The starting design is a 94-residue helical minibinder set against a bacterial protein containing a PilZ domain. Every structure here is computed, as is every verdict on whether binding rises, falls or holds; nothing is measured.

Target: MIDRTAVGFINTRRANRIDWDRPVSIVSPVLVSGHSINVSATGILVSLPRDPFLQVGTRVALAIPHMDGHATLTVRGNVVRVEHSPDDVLVAINLA

Starting design: HKKKKIKLFKKAIDKMAKILIKGDLKDPDLTGKIQRAILFFFAMVSEVKKSKDPEKLMEEMKEYAAEFLEYLERVEERDPEFEELIEILEEILE

The two are predicted to dock like this:
Amino acid sequence: MIDRTAVGFINTRRANRIDWDRPVSIVSPVLVSGHSINVSATGILVSLPRDPFLQVGTRVALAIPHMDGHATLTVRGNVVRVEHSPDDVLVAINLA
Amino acid sequence: HKKKKIKLFKKAIDKMAKILIKGDLKDPDLTGKIQRAILFFFAMVSEVKKSKDPEKLMEEMKEYAAEFLEYLERVEERDPEFEELIEILEEILE
Repeated sequence: MIDRTAVGFINTRRANRIDWDRPVSIVSPVLVSGHSINVSATGILVSLPRDPFLQVGTRVALAIPHMDGHATLTVRGNVVRVEHSPDDVLVAINLA
Repeated sequence: HKKKKIKLFKKAIDKMAKILIKGDLKDPDLTGKIQRAILFFFAMVSEVKKSKDPEKLMEEMKEYAAEFLEYLERVEERDPEFEELIEILEEILE
């Protein structure tokens, strides 16, 4: 009756942020190419060169080239934050 | 020895990618955990090459792998792709 197990993923919030710069593209609902900034246990932050006009809560598909040039990996998540700056637009995506 | 571990992590990434591509898993929690694990390993393998303390980062990767393996062992669905992923993770942790 009792769930005795706590998964280690639950233990930390933003403790495991890893700087990570890779070409990435949002491919749904819009097509915009940019690059990743960092990855955490829950999500990914990307930089786009122009405004994708995505609202918080929008479900997106993110295409990421596989290491060593293998097939492109597509993951899905929800936009949780959008920050505009003079140089780019930062989009935080939760991969739940 | 680090090159061997990195190759095993890359093999795990490839296997997880195949699992995600092959079909819709019926368990959204499992799907989410695989998506997070694949990107986390992908990012950490990249970072290990330029880390100031690659041994510490490797240990973090192994701790995460151990937690993920523990989760996978509780999953009731035992598709051959999952068995291969489990074997790779076990080899990482040897």

The binder sits mainly on its second helix. There L39, F40, F42 and A43 cover a largely hydrophobic patch that includes target I18, W20 and I64, while I38 meets target L73. Binder Q35 and R36 hydrogen-bond to the target's backbone, and K10 and I13 of the first helix lean on target M67.

The first step pairs E67I with R74M, at third-helix positions that have no steady contact with the target. True or false: these substitutions strengthen binding?

False; predicted binding gets weaker, and the variant cannot be placed reliably. The contacts do not explain why. The starting design remains the incumbent, the best so far.

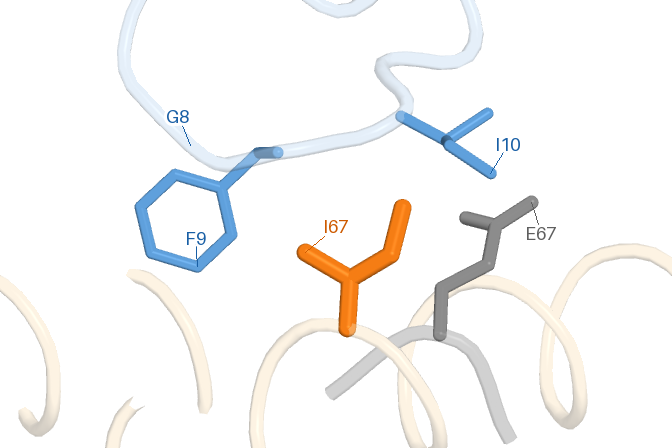
E67I near target G8, F9 and I10, with the old side chain gray, the new one orange and target residues blue. The close-ups each come from a single predicted structure, whose polar contacts are dashed; only those that persist from model to model count as bonds in the text.

Binder R36 hydrogen-bonds to the backbone of target A41 and touches A41, T42 and L95, while binder E67 makes no lasting contact. What is the consequence of R36V with E67D?

Enhanced binding is predicted, and both substitutions enter the incumbent. V36 gives up the hydrogen bond but keeps those neighbours and adds target A96; D67 stays clear, and binder K10 leaves target M67. A compact nonpolar group may suit this spot better than a long, charged arginine, though the pair is not tested apart.

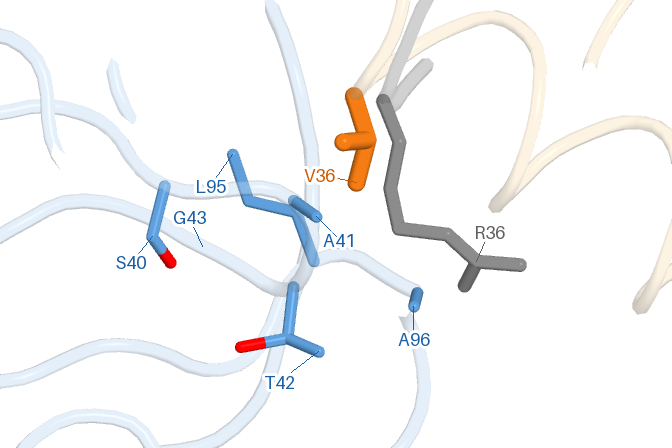
R36V among target A41, T42, L95 and A96.

Binder Q35 rests on target V75 and hydrogen-bonds to the backbone of R76 and L95; binder F42 lies against target W20, R22 and M67. Weaker or stronger with Q35A and F42Y?

Much weaker, by prediction, with no dependable placement. Alanine cannot make glutamine's side-chain hydrogen bonds, a plausible cause, but this step alone cannot clear the tyrosine.

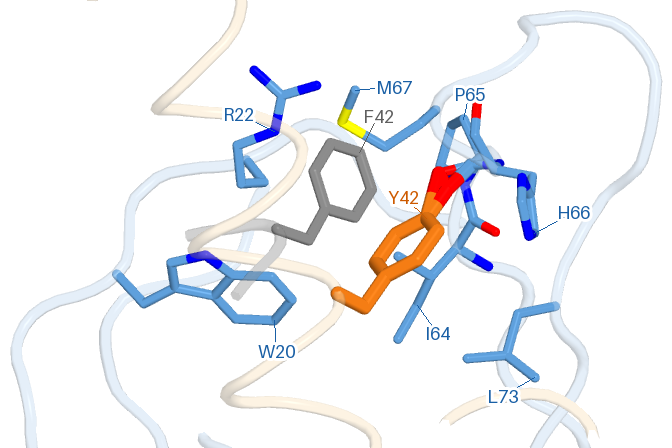
F42Y beside target W20, R22 and M67.

What would you expect from Q35R, at that same backbone-binding glutamine, together with E47R, where the binder's glutamate only grazes target I18, D19 and W20?

Probably weaker binding. The modelled binder shifts: R35 touches target L73 without the old hydrogen bonds, and R47 meets target I18. Binder E60 gains a hydrogen bond to target N16, but binder V36 loses target A41, T42 and L95. Arginine is longer than glutamine and cannot accept a hydrogen bond, so it may be a poor stand-in.

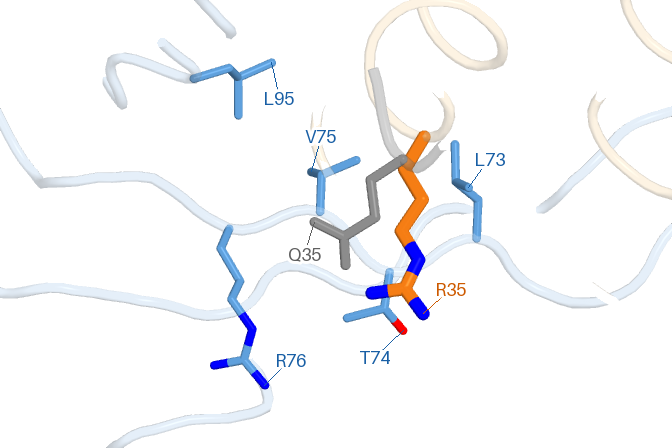
Q35R near target L73, V75, R76 and L95.

Binder A17, in the first helix, has no steady partner, whereas Q35 holds the target's backbone at R76 and L95. Is it true that A17F with Q35A would impair recognition?

True; predicted recognition is badly impaired, and no trustworthy arrangement emerges. Q35A now appears in two large losses, which points toward the missing amide, although the bulky phenylalanine could contribute.

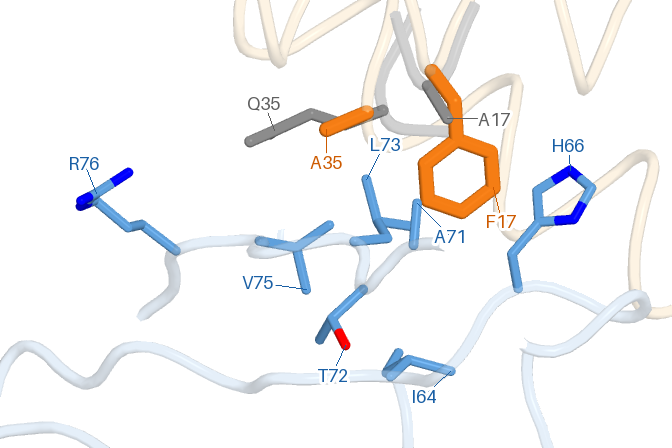
Q35A and A17F with target L73, V75 and R76.

Do Q35W and F42L weaken or strengthen the grip, replacing the binder's glutamine beside target V75 and its phenylalanine beside target W20, R22 and M67?

They greatly weaken the predicted grip, leaving the binder's position uncertain. A rigid indole probably cannot reproduce glutamine's backbone bonds, and leucine removes a ring from beside target W20. Either could matter.

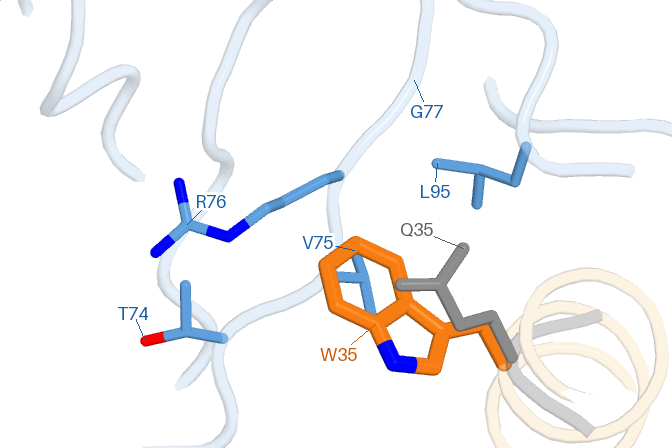
Q35W, laid onto the earlier design's pose, near target V75, R76 and L95.

Binder L39 nestles among target W20, V39, I64 and L95, and binder F40 covers target N16, I18, V39 and S40. True or false: L39Y with F40M strengthens binding?

False; predicted binding falls sharply, and the complex has no reliable model. Tyrosine may be too large and polar for leucine's hydrophobic pocket, while methionine gives up a broad, flat surface.

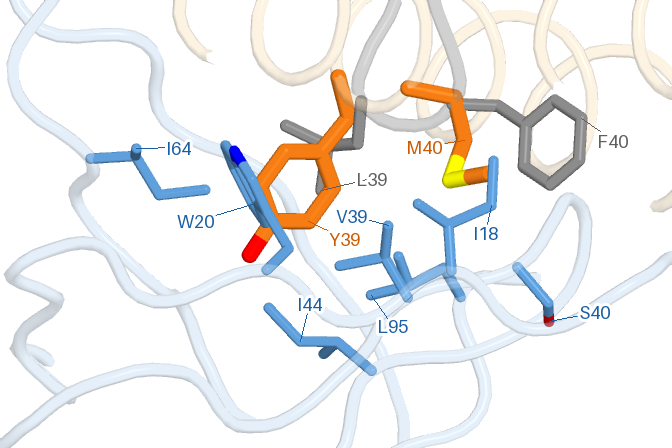
L39Y and F40M among target I18, W20, V39, S40 and I64.

How would you summarise the effect of A17Q and E63G, given that binder A17 has no regular contact and binder E63 just brushes target R4?

Predicted binding is about the same, so the incumbent stays. Q17 hydrogen-bonds to the backbone of target T72 and touches L73, but G63 has no partner and binder F40 loses target N16. An added hydrogen bond at the rim need not bring a net gain, perhaps because water serves those groups equally well.

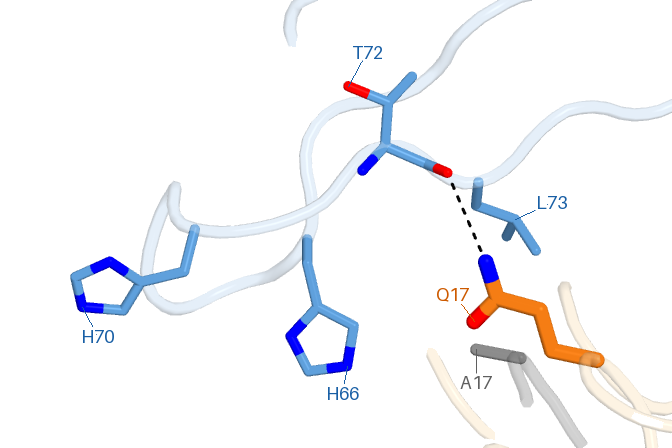
A17Q beside target T72 and L73.

Weaker or stronger: the binder with F42Y, at the ring touching target W20, R22 and M67, and E63D, at the glutamate skimming target R4?

Neither, in the prediction, and the pair is not kept. Y42 retains target W20 and M67 and hydrogen-bonds to R22 and the backbone of P65, H66 and M67; D63 has no steady contact. The new bonds may only repay the cost of taking the hydroxyl out of water. Since tyrosine is tolerated here, Q35A looks the likelier culprit in their earlier pairing.

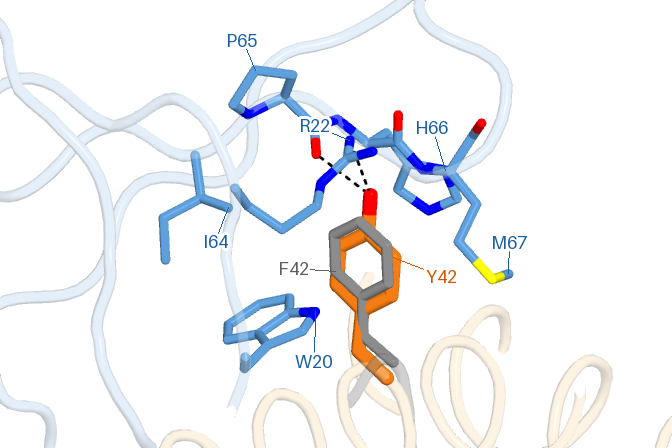
F42Y with target W20, R22, P65, H66 and M67.

What might F42R and D67E do, exchanging the binder's ring beside target W20, R22 and M67 and lengthening an aspartate with no steady contact?

Probably weaken binding severely; the variant finds no convincing position. D67E merely restores the starting residue, so suspicion falls on R42, which removes the ring and would bring positive charge near target R22.

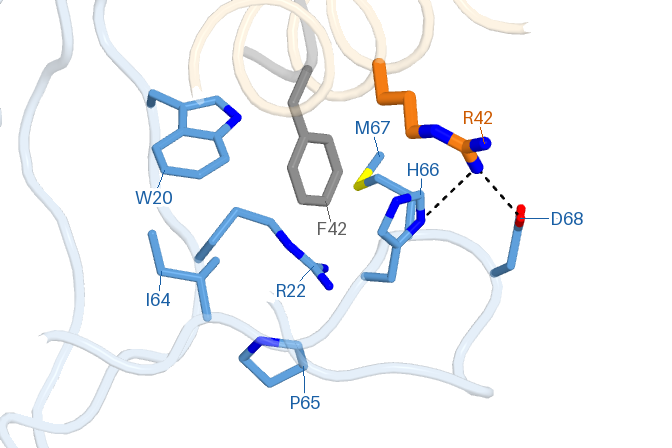
F42R near target W20, R22 and M67.

Binder I38 touches target L73, and binder A43 faces target I18, W20 and V39. Would it be true to say that I38V with A43V impairs recognition?

Yes, predicted recognition is impaired. Both valines keep the old partners, but binder F40 loses target N16 and S40. The shorter residue at 38 may cover target L73 less well, or the larger one at 43 may nudge the helix in this setting; the pairing cannot distinguish them.

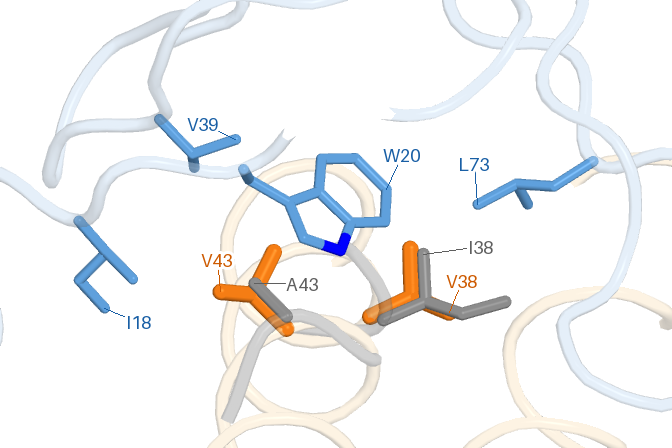
A43V and I38V with target I18, W20, V39 and L73.

Binder A17 stands clear of the target, and binder F42 meets target W20, R22 and M67. Do A17V and F42H loosen or tighten the grip?

They tighten the predicted grip, and both join the incumbent. H42 keeps target W20 and M67 without R22, and V17 lightly touches target L73. Binder L20 gains target L73 and binder Y64 gains target A41, while binder F40 loses target N16. A smaller polar ring may suit this edge of the patch, or the gain may come from the first helix settling.

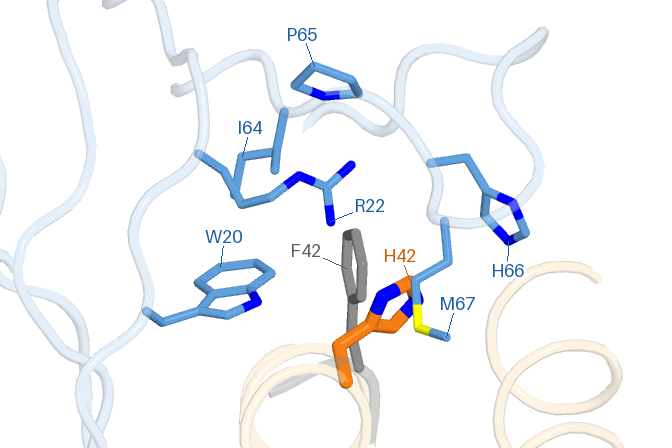
F42H beside target W20, R22 and M67.

Binder L39 now contacts target W20 and I64, while binder E60 only skirts target N16. True or false: L39I with E60L strengthens binding?

False; predicted binding is far weaker. Yet I39 adds target V39 and V75, and L60 rests against target N16. Binder I13 gains target M67 as binder L20 loses target L73. These contacts hardly explain so large a drop. Isoleucine's branch near the backbone may fit poorly, or leucine may be a bad match for the target's polar asparagine.

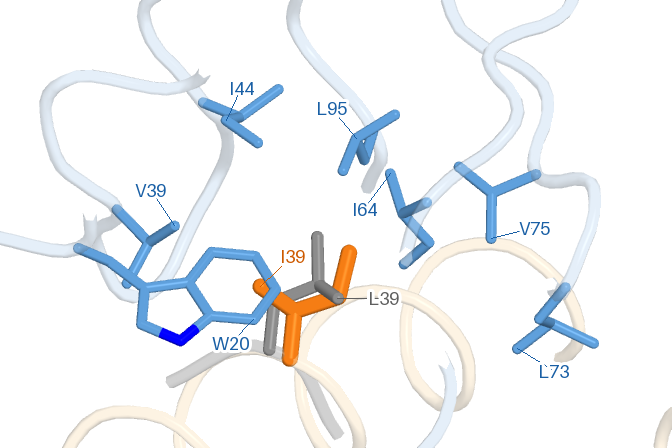
L39I among target W20, V39, I64 and V75.

Binder Q35 still touches target V75 and bonds to the backbone of R76 and L95, and binder V36 contacts target A41, T42, L95 and A96. What follows from Q35A with V36A?

Greatly reduced binding is predicted. A35 keeps target V75 but no hydrogen bonds, A36 keeps only target T42 and L95, and binder L20 leaves target L73. Trimming both side chains probably strips polar anchoring and hydrophobic cover from the same end of the helix.

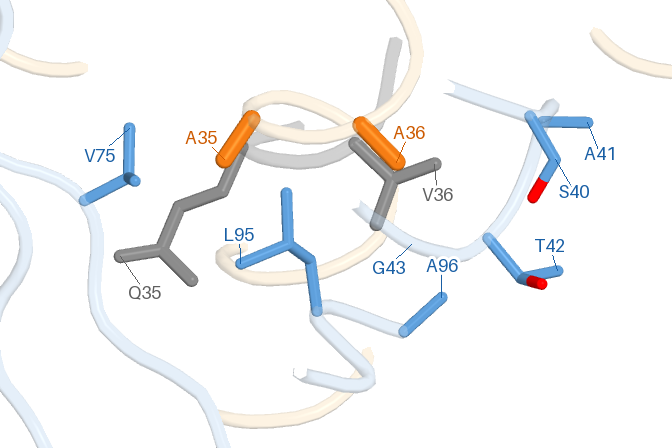
V36A and Q35A near target A41, T42, V75, L95 and A96.

Weaker or stronger with L39Y and D67E, where the binder's leucine sits against target W20 and I64 and its aspartate has a glancing contact with target N11?

Far weaker, as computed, with no settled placement. Tyrosine at 39 has now accompanied a large loss with two different partners, consistent with a crowded pocket, though D67E has also appeared in an earlier loss.

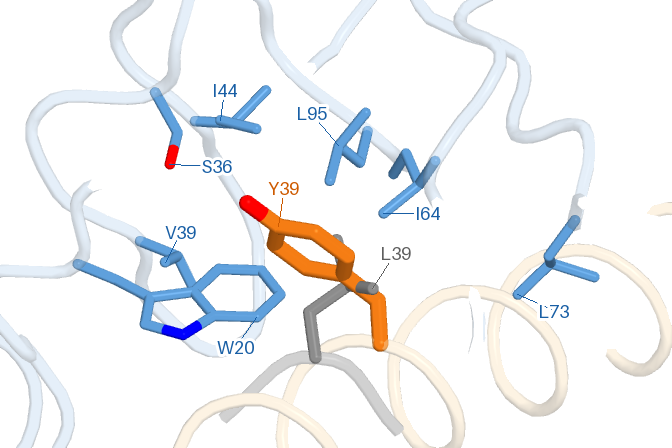
L39Y near target W20, V39, I64 and L95.

And what would you expect from L39Y, at the same leucine by target W20 and I64, paired with E60D, which shortens the binder's glutamate fringing target N16?

Probably a steep fall in binding, again without a credible model of the complex. L39Y is never tested alone, but the same result with three different partners strongly suggests that this pocket rejects tyrosine.

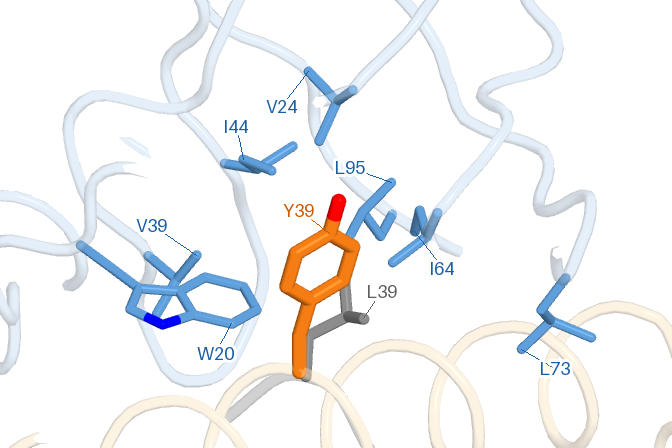
L39Y with target W20, I44, I64 and L73.

Binder G32 makes faint contact with target L95 and A96, and binder A43 lies against target I18 and W20. Is it true that G32N with A43V would impair recognition?

Not true; predicted recognition improves, and both are kept. N32 touches target R76 and hydrogen-bonds to its backbone, while V43 retains target I18 and W20. The binder shifts: its Q35 trades target V75 and R76 for a backbone bond to T74, its V36 picks up target V75, and its L20 loses target L73. The added amide plausibly supplies another anchor along the target's strand. A43V earlier accompanied a loss, so its own contribution is uncertain.

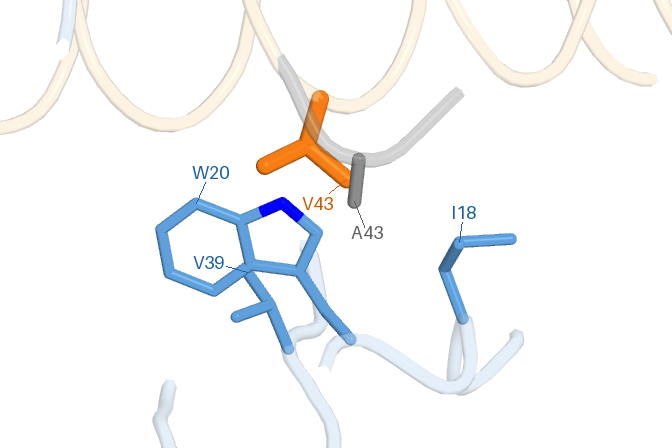
A43V with target I18, W20 and V39.

This incumbent is the best design overall, carrying A17V, G32N, R36V, F42H, A43V and E67D. Its interface is modelled with confidence, and its predicted binding is far better than the starting design's.

Final design: HKKKKIKLFKKAIDKMVKILIKGDLKDPDLTNKIQVAILFFHVMVSEVKKSKDPEKLMEEMKEYAADFLEYLERVEERDPEFEELIEILEEILE

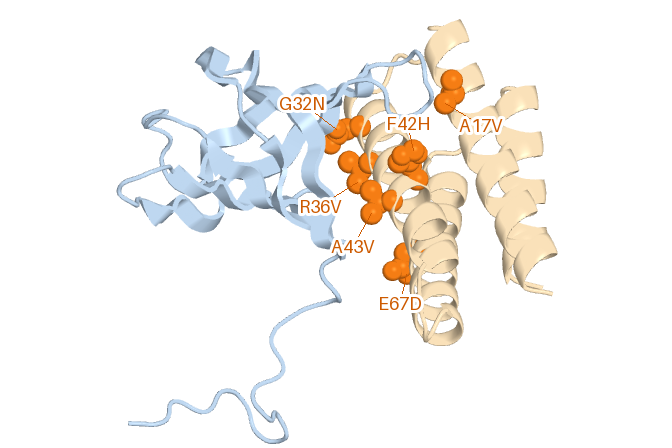
The whole final complex, with the target pale blue, the binder pale orange and side chains that differ from the start as orange spheres.

For this target, the predictions favor a helix with a hydrophobic centre and amides that reach the target's backbone. Binder N32 and Q35 provide those amides, bonding to target R76 and T74. At the centre, the predictions favor compact valine at 36 against target V75 and L95, isoleucine at 38 on target L73, and leucine at 39 against target W20, I64 and M67. Binder F40 covers target S40 and A41, while binder V43, M44 and E47 gather around target I18. Position 42 appears to want a ring by target M67, with histidine in the best design and phenylalanine or tyrosine tolerated. From the third helix, binder E60 hydrogen-bonds to target N16.

The predictions argue most consistently against replacing binder Q35 or putting tyrosine at 39. With less certainty, since substitutions always come in pairs, they also disfavor isoleucine at 39, arginine or leucine at 42, and trimming 36 or 38. Extra contacts alone are no guarantee of better predicted binding.